# Side-chain choices in a nanobody against a DUF2288 protein

The target is a bacterial DUF2288 domain-containing protein.

Target sequence: MQDIKDKLAEDIADIEWKDLIPHSQRDAIIVVTPHLDLLDVGVAIASDNTQSVQHWISESLIYKPSAQQLSNWNAQPDTKFSTLIVQPFVLVAQSD

Starting nanobody, numbered sequentially along the chain: QVQLVESGGGVVQPGRSLRLSCAASGFSIRNFDVGWYRQAPGKQRELVASIDSNGTTTNYADSVKGRFTISRDNSKNTMYLQMNSLKPEDTAVYYCATEVFLGRYSLEYWGQGTQVTVSS

Structure prediction before any mutation:
């Protein structure tokens, strides 16, 4: 787990919404709330920890982008996200 | 403990109204799509009404359009079905459900059902 965490941490990148749109179009975006560490979610998905991931979904700590969020980000395509790709998903946390 | 609890069912005469409530506990409905389903004796369970997580897209079965209204109040973790102009054909057990589709992490929760009986 710690070795996976260290490797995934190297893959975190700041990406603007305009570059995330293709992932949104295939429904791959998972939004991570500020109350949860992006890297912890990435490790759970990479480790196939289904119980933790489903718990976070049920608590609304991770979720699919809302229509309002998508509208806002499409209007502000320079919005920046901390991003971690754990196939097939793309995890995002808004940087500001 | 994840739970959906329906209330508001009962026996009413044709033409009357009922309002069903479904209270969620143990999880937040905020990011779930929600729906009401019904099952009459000897029939398959059918979708009555649904509203997506954003509250912008609603769907209704043709048999209830114009008479039933689905709504959600995320701050109360509750969803509703207003049923007006009830007909005997609306007699069924009504179930609320919440769901999110996310591949292998998809979740679906169901209530236990509430009986609605419309008879003269």
């Amino acid at each position: 787990m710690q070795d996976i965490k260290d490797k995934l941490a190297e893959d975190i990148a700041d990406i603007e919404w305009k570059d995330l749109i293709p992932h949104s179009q295939r429904d791959a975006i998972i939004v991570v709330t500020p109350h949860l560490d992006l890297l912890d979610v990435g490790v759970a998905i990479a480790s196939d920890n289904t119980q933790s991931v489903q718990h976070w979904i049920s608590e609304s700590l991770i979720y699919k982008p809302s229509a309002q969020q998508l509208s806002n980000w499409n209007a502000q395509p320079d919005t920046k996200f901390s991003t971690l790709i754990v196939q097939p998903f793309v995890l995002v946390a808004q940087s500001d | 403990q994840v739970q959906l609890v329906e209330s508001g069912g009962g026996v009413v005469q044709p033409g009357r109204s009922l309002r069903l409530s479904c209270a969620a506990s143990g999880f937040s409905i905020r990011n779930f799509d929600v729906g009401w389903y019904r099952q009459a004796p000897g029939k398959q369970r059918e979708l009555v009404a649904s509203i997506d997580s954003n509250g912008t897209t609603t769907n209704y079965a043709d048999s209830v359009k114009g008479r039933f209204t689905i709504s959600r109040d995320n701050s109360k973790n509750t969803m509703y079905l207003q049923m007006n102009s009830l007909k005997p054909e609306d007699t069924a057990v009504y179930y609320c459900a919440t769901e999110v589709f996310l591949g292998r992490y998809s979740l679906e929760y169901w209530g236990q059902g509430t009986q609605v009986t419309v008879s003269s």

Every structure and outcome here comes from computation, and nothing has been measured.

## Step 1

Problem: In the binder's CDR3 loop, Leu102 rests against target Ile30, Ile57, Lys64 and Phe89. What follows from changing leucine 102 to phenylalanine?

Solution: The variant ranks better and becomes the running best. The ring keeps the three hydrophobic partners and leaves Lys64. Binder Tyr105 gains a hydrogen bond to target Asp48, while binder Asn31 trades its bond to target Ser60 for bonds to the backbone of Ile57 and Ile62. A longer side chain may fill this greasy patch more fully.

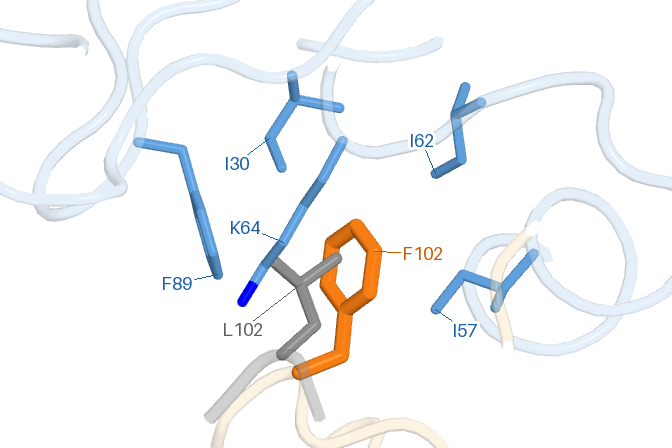
Leucine 102 to phenylalanine, with the old side chain gray, the new one orange, and target Ile30, Ile57, Ile62, Lys64 and Phe89 blue. The close-ups each come from a single predicted structure, whose polar contacts are dashed; the text goes by what most predictions agree on, which may be fewer bonds.

## Step 2

Problem: Binder Asn54, in CDR2, touches target Ser66 and Ala67 and hydrogen-bonds to the latter's backbone. How does asparagine 54 to tyrosine fare?

Solution: It is predicted to be tolerated, ranking about the same, so the running best stays. Tyrosine touches target Ser66 and bonds to the backbone of Pro65, probably an even exchange.

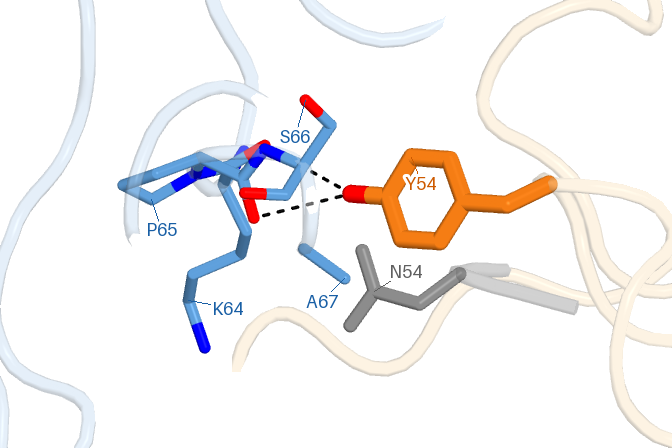
Asparagine 54 to tyrosine, beside target Pro65, Ser66 and Ala67.

## Step 3

Problem: Binder Tyr105, in CDR3, lies against target Thr50, Val53 and Phe89. It hydrogen-bonds to Asp48 and, through its own backbone, to Gln54. What does tyrosine 105 to leucine do?

Solution: The design ranks far worse and is set aside. No reliable pose emerges, so new contacts cannot be read. Leucine lacks both ring and hydroxyl, which suggests that hydrophobicity alone is insufficient here.

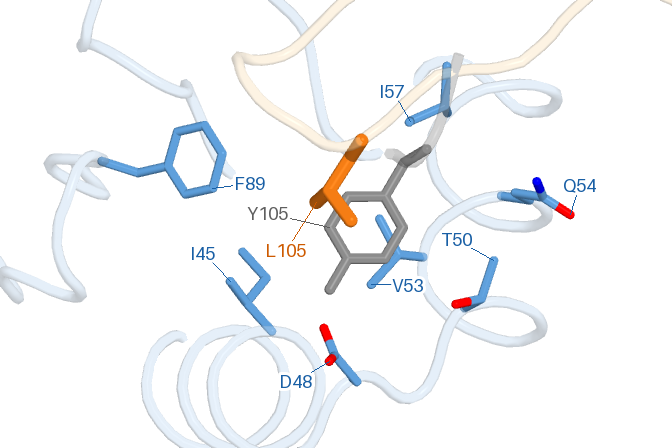
Tyrosine 105 to leucine, with target Asp48, Thr50, Val53, Gln54 and Phe89.

## Step 4

Problem: Binder Phe32, in CDR1, leans on Ser58 in a target helix. What is the effect of phenylalanine 32 to leucine?

Solution: This substitution is predicted to be severely damaging, and Phe32 stays. The binder can no longer be placed with confidence. One modest contact hardly explains that, so the ring may also support the binder's own loops.

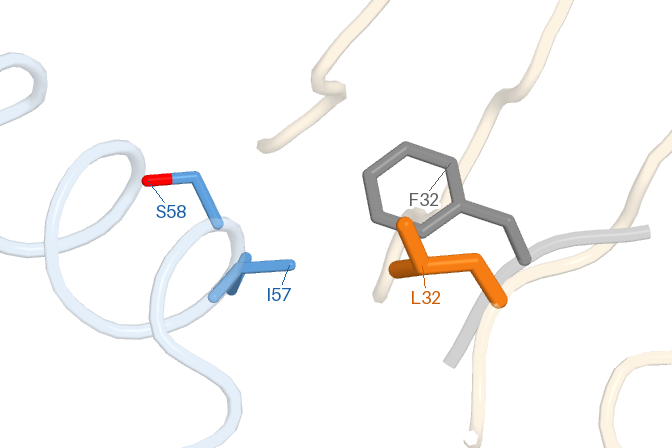
Phenylalanine 32 to leucine, near target Ile57 and Ser58.

## Step 5

Problem: Binder Asn31, in CDR1, touches target Tyr63 and hydrogen-bonds to the backbone of Ile57 and Ile62. Where does asparagine 31 to leucine rank?

Solution: It ranks worse and is dropped. Leucine touches target Ser60 and Tyr63, but its side chain cannot form hydrogen bonds, the likely source of the penalty.

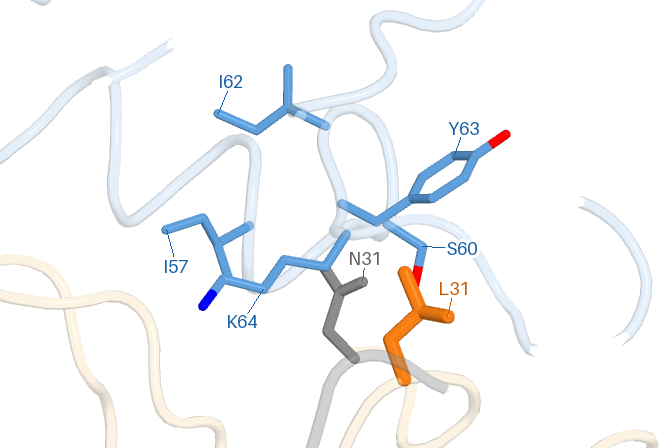
Asparagine 31 to leucine, with target Ile57, Ser60, Ile62 and Tyr63.

## Step 6

Problem: Binder Ser28, also in CDR1, hydrogen-bonds to target Ser60 and pairs backbone to backbone with Ser58. What comes of serine 28 to threonine?

Solution: The variant is predicted to bind more tightly and is the new running best. The backbone bond persists while the bond to Ser60 disappears, so the contacts do not explain the gain. Threonine's branched side chain might steady the loop.

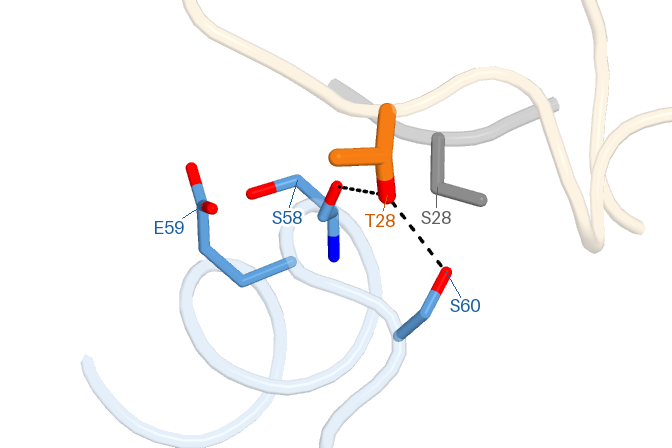
Serine 28 to threonine, beside target Ser58, Glu59 and Ser60.

## Step 7

Problem: With Thr28 in place, binder Phe32 still meets target Ser58. How does phenylalanine 32 to valine compare?

Solution: It ranks far worse and is not kept. As with leucine, the pose is uncertain. Both replacements are smaller and aliphatic, hinting that this position needs the ring's bulk or flat shape.

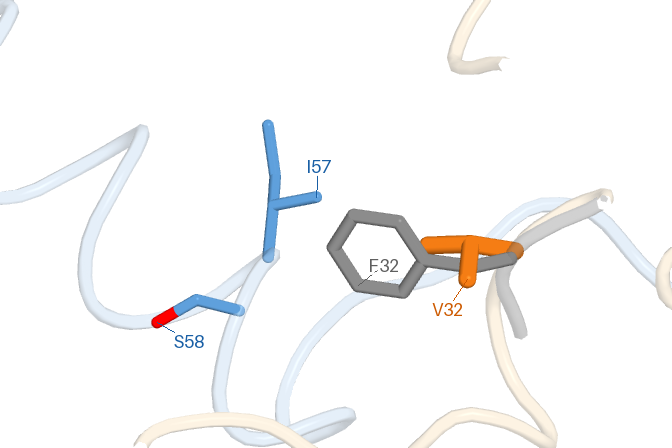
Phenylalanine 32 to valine, overlaid on the earlier design's pose near target Ile57 and Ser58.

## Step 8

Problem: Binder Tyr105 now touches target Thr50, Val53, Gln54 and Phe89, retaining its hydrogen bonds to Asp48 and Gln54. What happens on changing tyrosine 105 to lysine?

Solution: Binding is predicted to be much weaker, so tyrosine remains. The prediction gives no trustworthy arrangement of the complex. Lysine could in principle pair with target Asp48, but a flexible, charged chain probably cannot replace the ring against Val53 and Phe89.

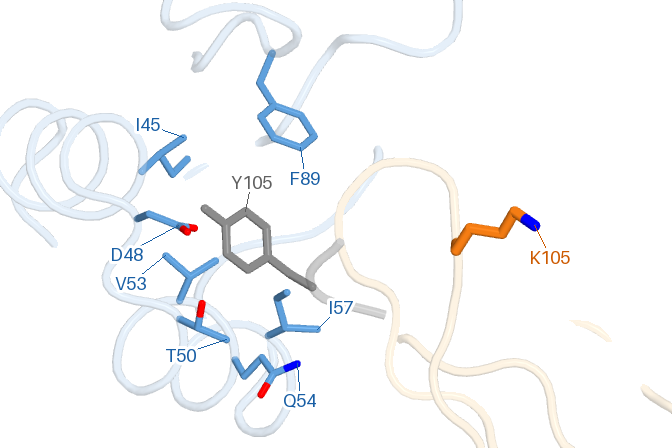
Tyrosine 105 to lysine, overlaid on the earlier design's pose with target Asp48, Thr50, Val53, Gln54 and Phe89.

## Step 9

Problem: Binder Leu107, in CDR3, lies along the target helix at Gln54, Ile57 and Ser58. How does the design respond to leucine 107 to alanine?

Solution: It ranks far worse, leaving the running best unchanged. Alanine makes no consistent contact with the target, and the backbone of binder Tyr105 loses its bond to target Gln54. A methyl group seems too short to brace CDR3 against the helix.

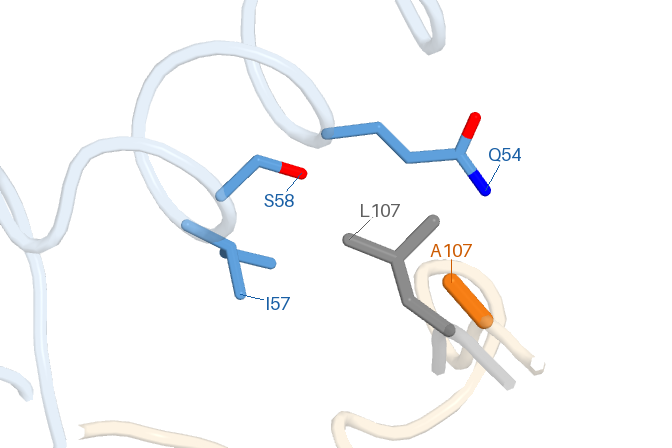
Leucine 107 to alanine, facing target Gln54, Ile57 and Ser58.

## Step 10

Problem: Binder Phe102 now contacts target Ile30, Ile57, Ile62, Tyr63 and Phe89. What does phenylalanine 102 to leucine do in a binder carrying Thr28?

Solution: The reversal ranks worse and is discarded. Leucine regains target Lys64 but leaves Ile62 and Tyr63. Binder Val100 parts from target Ile57, and binder Tyr105 loses its bonds to target Asp48 and Gln54. The fit at position 102 appears to help seat its neighbours.

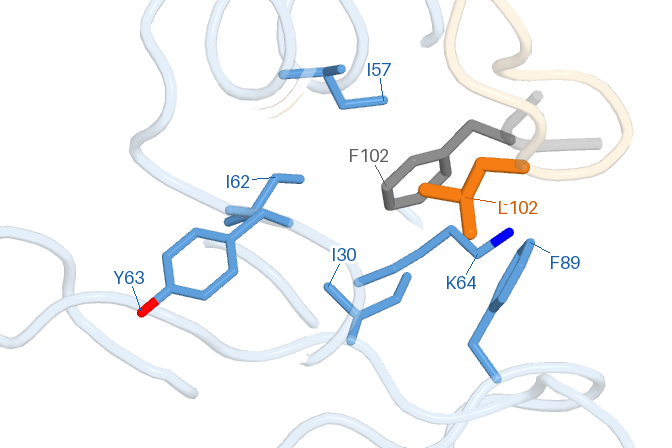
Phenylalanine 102 to leucine, among target Ile30, Ile57, Ile62, Tyr63, Lys64 and Phe89.

## Step 11

Problem: Binder Leu107 covers target Gln54, Ile57 and Ser58. What results from leucine 107 to glycine?

Solution: The substitution is predicted to be highly damaging, and leucine is retained. No dependable pose is found. As with alanine, lost packing is a plausible cause, and glycine may also loosen the loop.

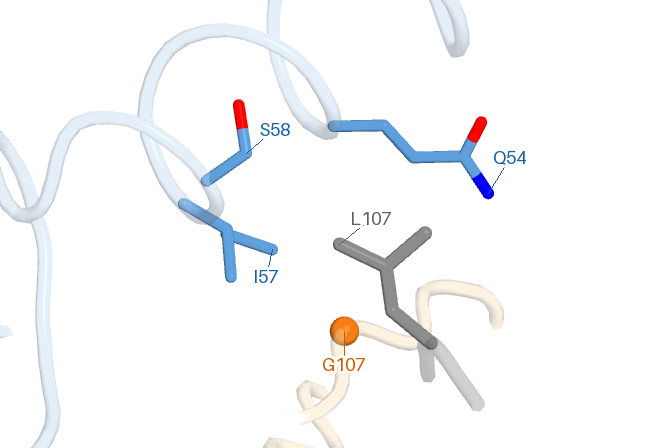
Leucine 107 to glycine, with target Gln54, Ile57 and Ser58.

## Step 12

Problem: Binder Ser106, in CDR3, hydrogen-bonds to target Gln54 through its own backbone. Does serine 106 to asparagine alter the ranking?

Solution: The variant ranks worse, so serine stays. That bond survives, and binder Asn31 gains contact with target Ile57. However, binder Asn54 leaves target Ser66, binder Phe102 leaves target Phe89, and binder Tyr105 loses its backbone bond to target Gln54. The larger side chain may shift how the binder sits.

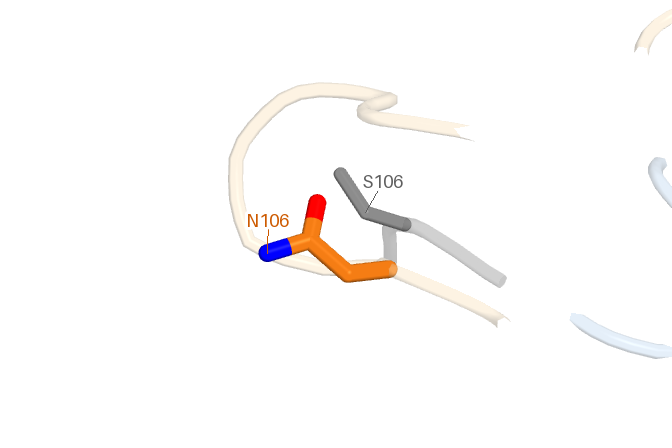
Serine 106 to asparagine in the binder, seen close up.

## Step 13

Problem: Binder Phe101, in CDR3, uses its backbone to hydrogen-bond to target Lys64. Does phenylalanine 101 to aspartate alter the ranking?

Solution: The substitution is predicted to be advantageous and joins the running best. The backbone bond holds, and binder Val100 loses contact with target Ile57, so no new contact accounts for the gain. Aspartate may suit a solvent-facing position, or feel a longer-range attraction to target Lys64.

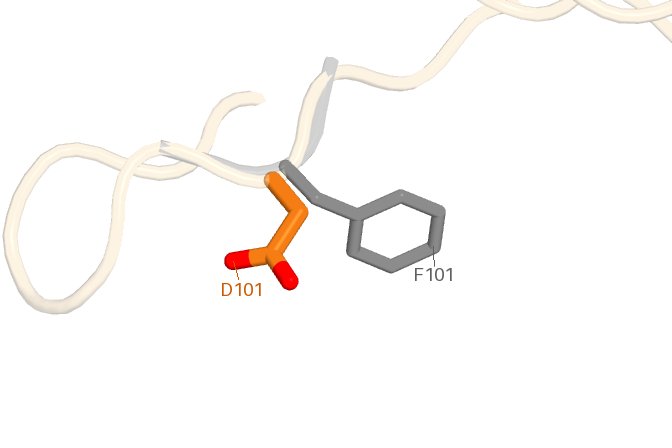
Phenylalanine 101 to aspartate in the binder, seen close up.

## Step 14

Problem: Next to Asp101, binder Phe102 still touches target Ile30, Ile57, Ile62, Tyr63 and Phe89. How does phenylalanine 102 to methionine fare?

Solution: It ranks about level, and the running best keeps phenylalanine. Methionine contacts target Ile30, Ile57, Tyr63 and Lys64. Its long, pliable, nonpolar chain probably fills much of the space the ring occupies.

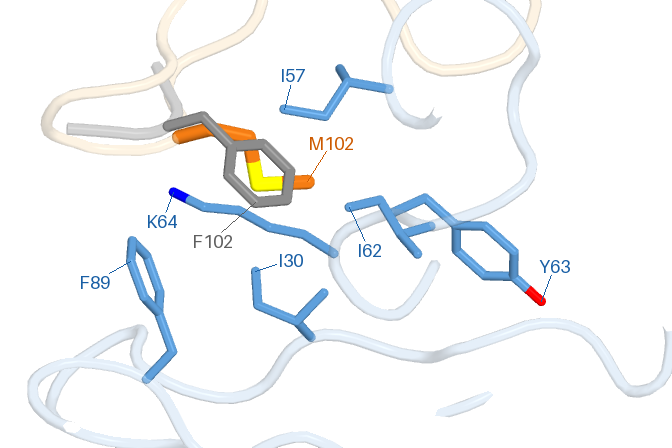
Phenylalanine 102 to methionine, among target Ile30, Ile57, Ile62, Tyr63, Lys64 and Phe89.

## Step 15

Problem: Binder Asn54 rests on target Ala67 and hydrogen-bonds to its backbone. What follows from asparagine 54 to aspartate?

Solution: Predicted binding is essentially unchanged, and asparagine stays. Aspartate keeps the hydrogen bond without the packing. Together with the tyrosine result, this suggests that various side chains serve here if they can bond to nearby target backbone.

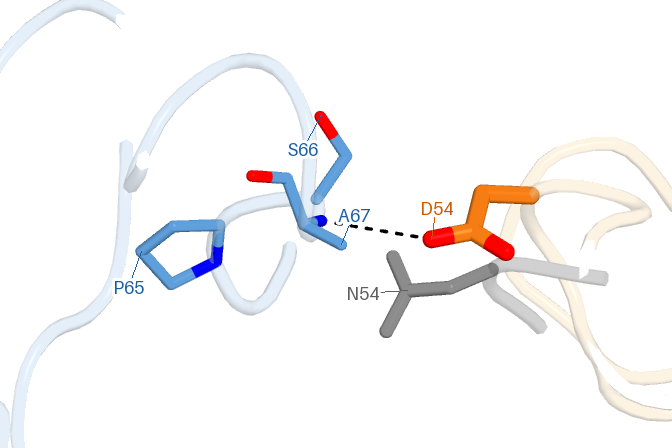
Asparagine 54 to aspartate, beside target Pro65, Ser66 and Ala67.

## Step 16

Problem: Binder Phe102 spans target Ile30, Ile57, Ile62, Tyr63 and Phe89. What does phenylalanine 102 to leucine do now that the binder carries Asp101?

Solution: It ranks far worse and is not adopted. Leucine touches only target Ile30, Ile57 and Lys64, and binder Tyr105 again loses its bonds to target Asp48 and Gln54. Since methionine is tolerated, leucine's shorter, branched shape is a likelier cause than its lack of a ring.

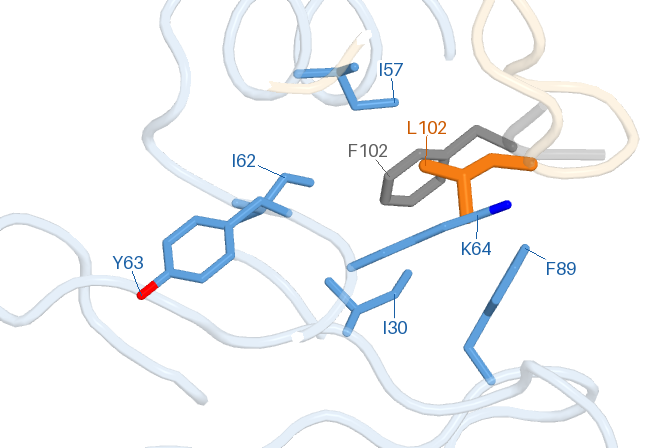
Phenylalanine 102 to leucine, with target Ile30, Ile57, Ile62, Tyr63, Lys64 and Phe89.

## The resulting design

The best design overall carries serine 28 to threonine, phenylalanine 101 to aspartate and leucine 102 to phenylalanine. It ranks far better than the start, and its interface is predicted with confidence.

Final sequence: QVQLVESGGGVVQPGRSLRLSCAASGFTIRNFDVGWYRQAPGKQRELVASIDSNGTTTNYADSVKGRFTISRDNSKNTMYLQMNSLKPEDTAVYYCATEVDFGRYSLEYWGQGTQVTVSS

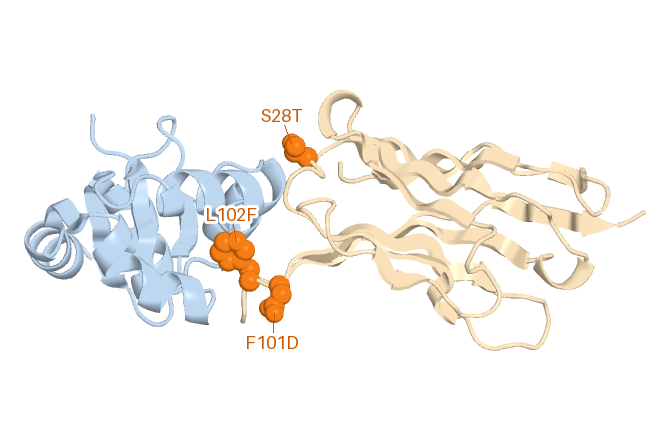
The whole final complex, with the target pale blue, the binder pale orange, and the substituted binder side chains Thr28, Asp101 and Phe102 as orange spheres.

## What this target wants from a binder

The predictions favor a CDR3 that covers the hydrophobic surface around target Ile30, Val53, Ile57 and Phe89. Binder position 102 does best with a nonpolar side chain of good reach, phenylalanine or methionine. Position 105 favors tyrosine, which combines packing with a hydrogen bond to target Asp48, and position 107 favors leucine's bulk against the helix. Binder Arg104 forms a salt bridge with target Asp48, though no substitution tests its worth.

Around this core, the predictions prefer a binder with threonine at 28, a hydrogen-bonding asparagine at 31, phenylalanine at 32, aspartate at 101 and a small serine at 106. Position 54 accepts asparagine, aspartate or tyrosine. They argue most strongly against shrinking binder Phe32 or Leu107 and against giving up the Tyr105 ring, and they also disfavor leucine at 102 or 31 and asparagine at 106.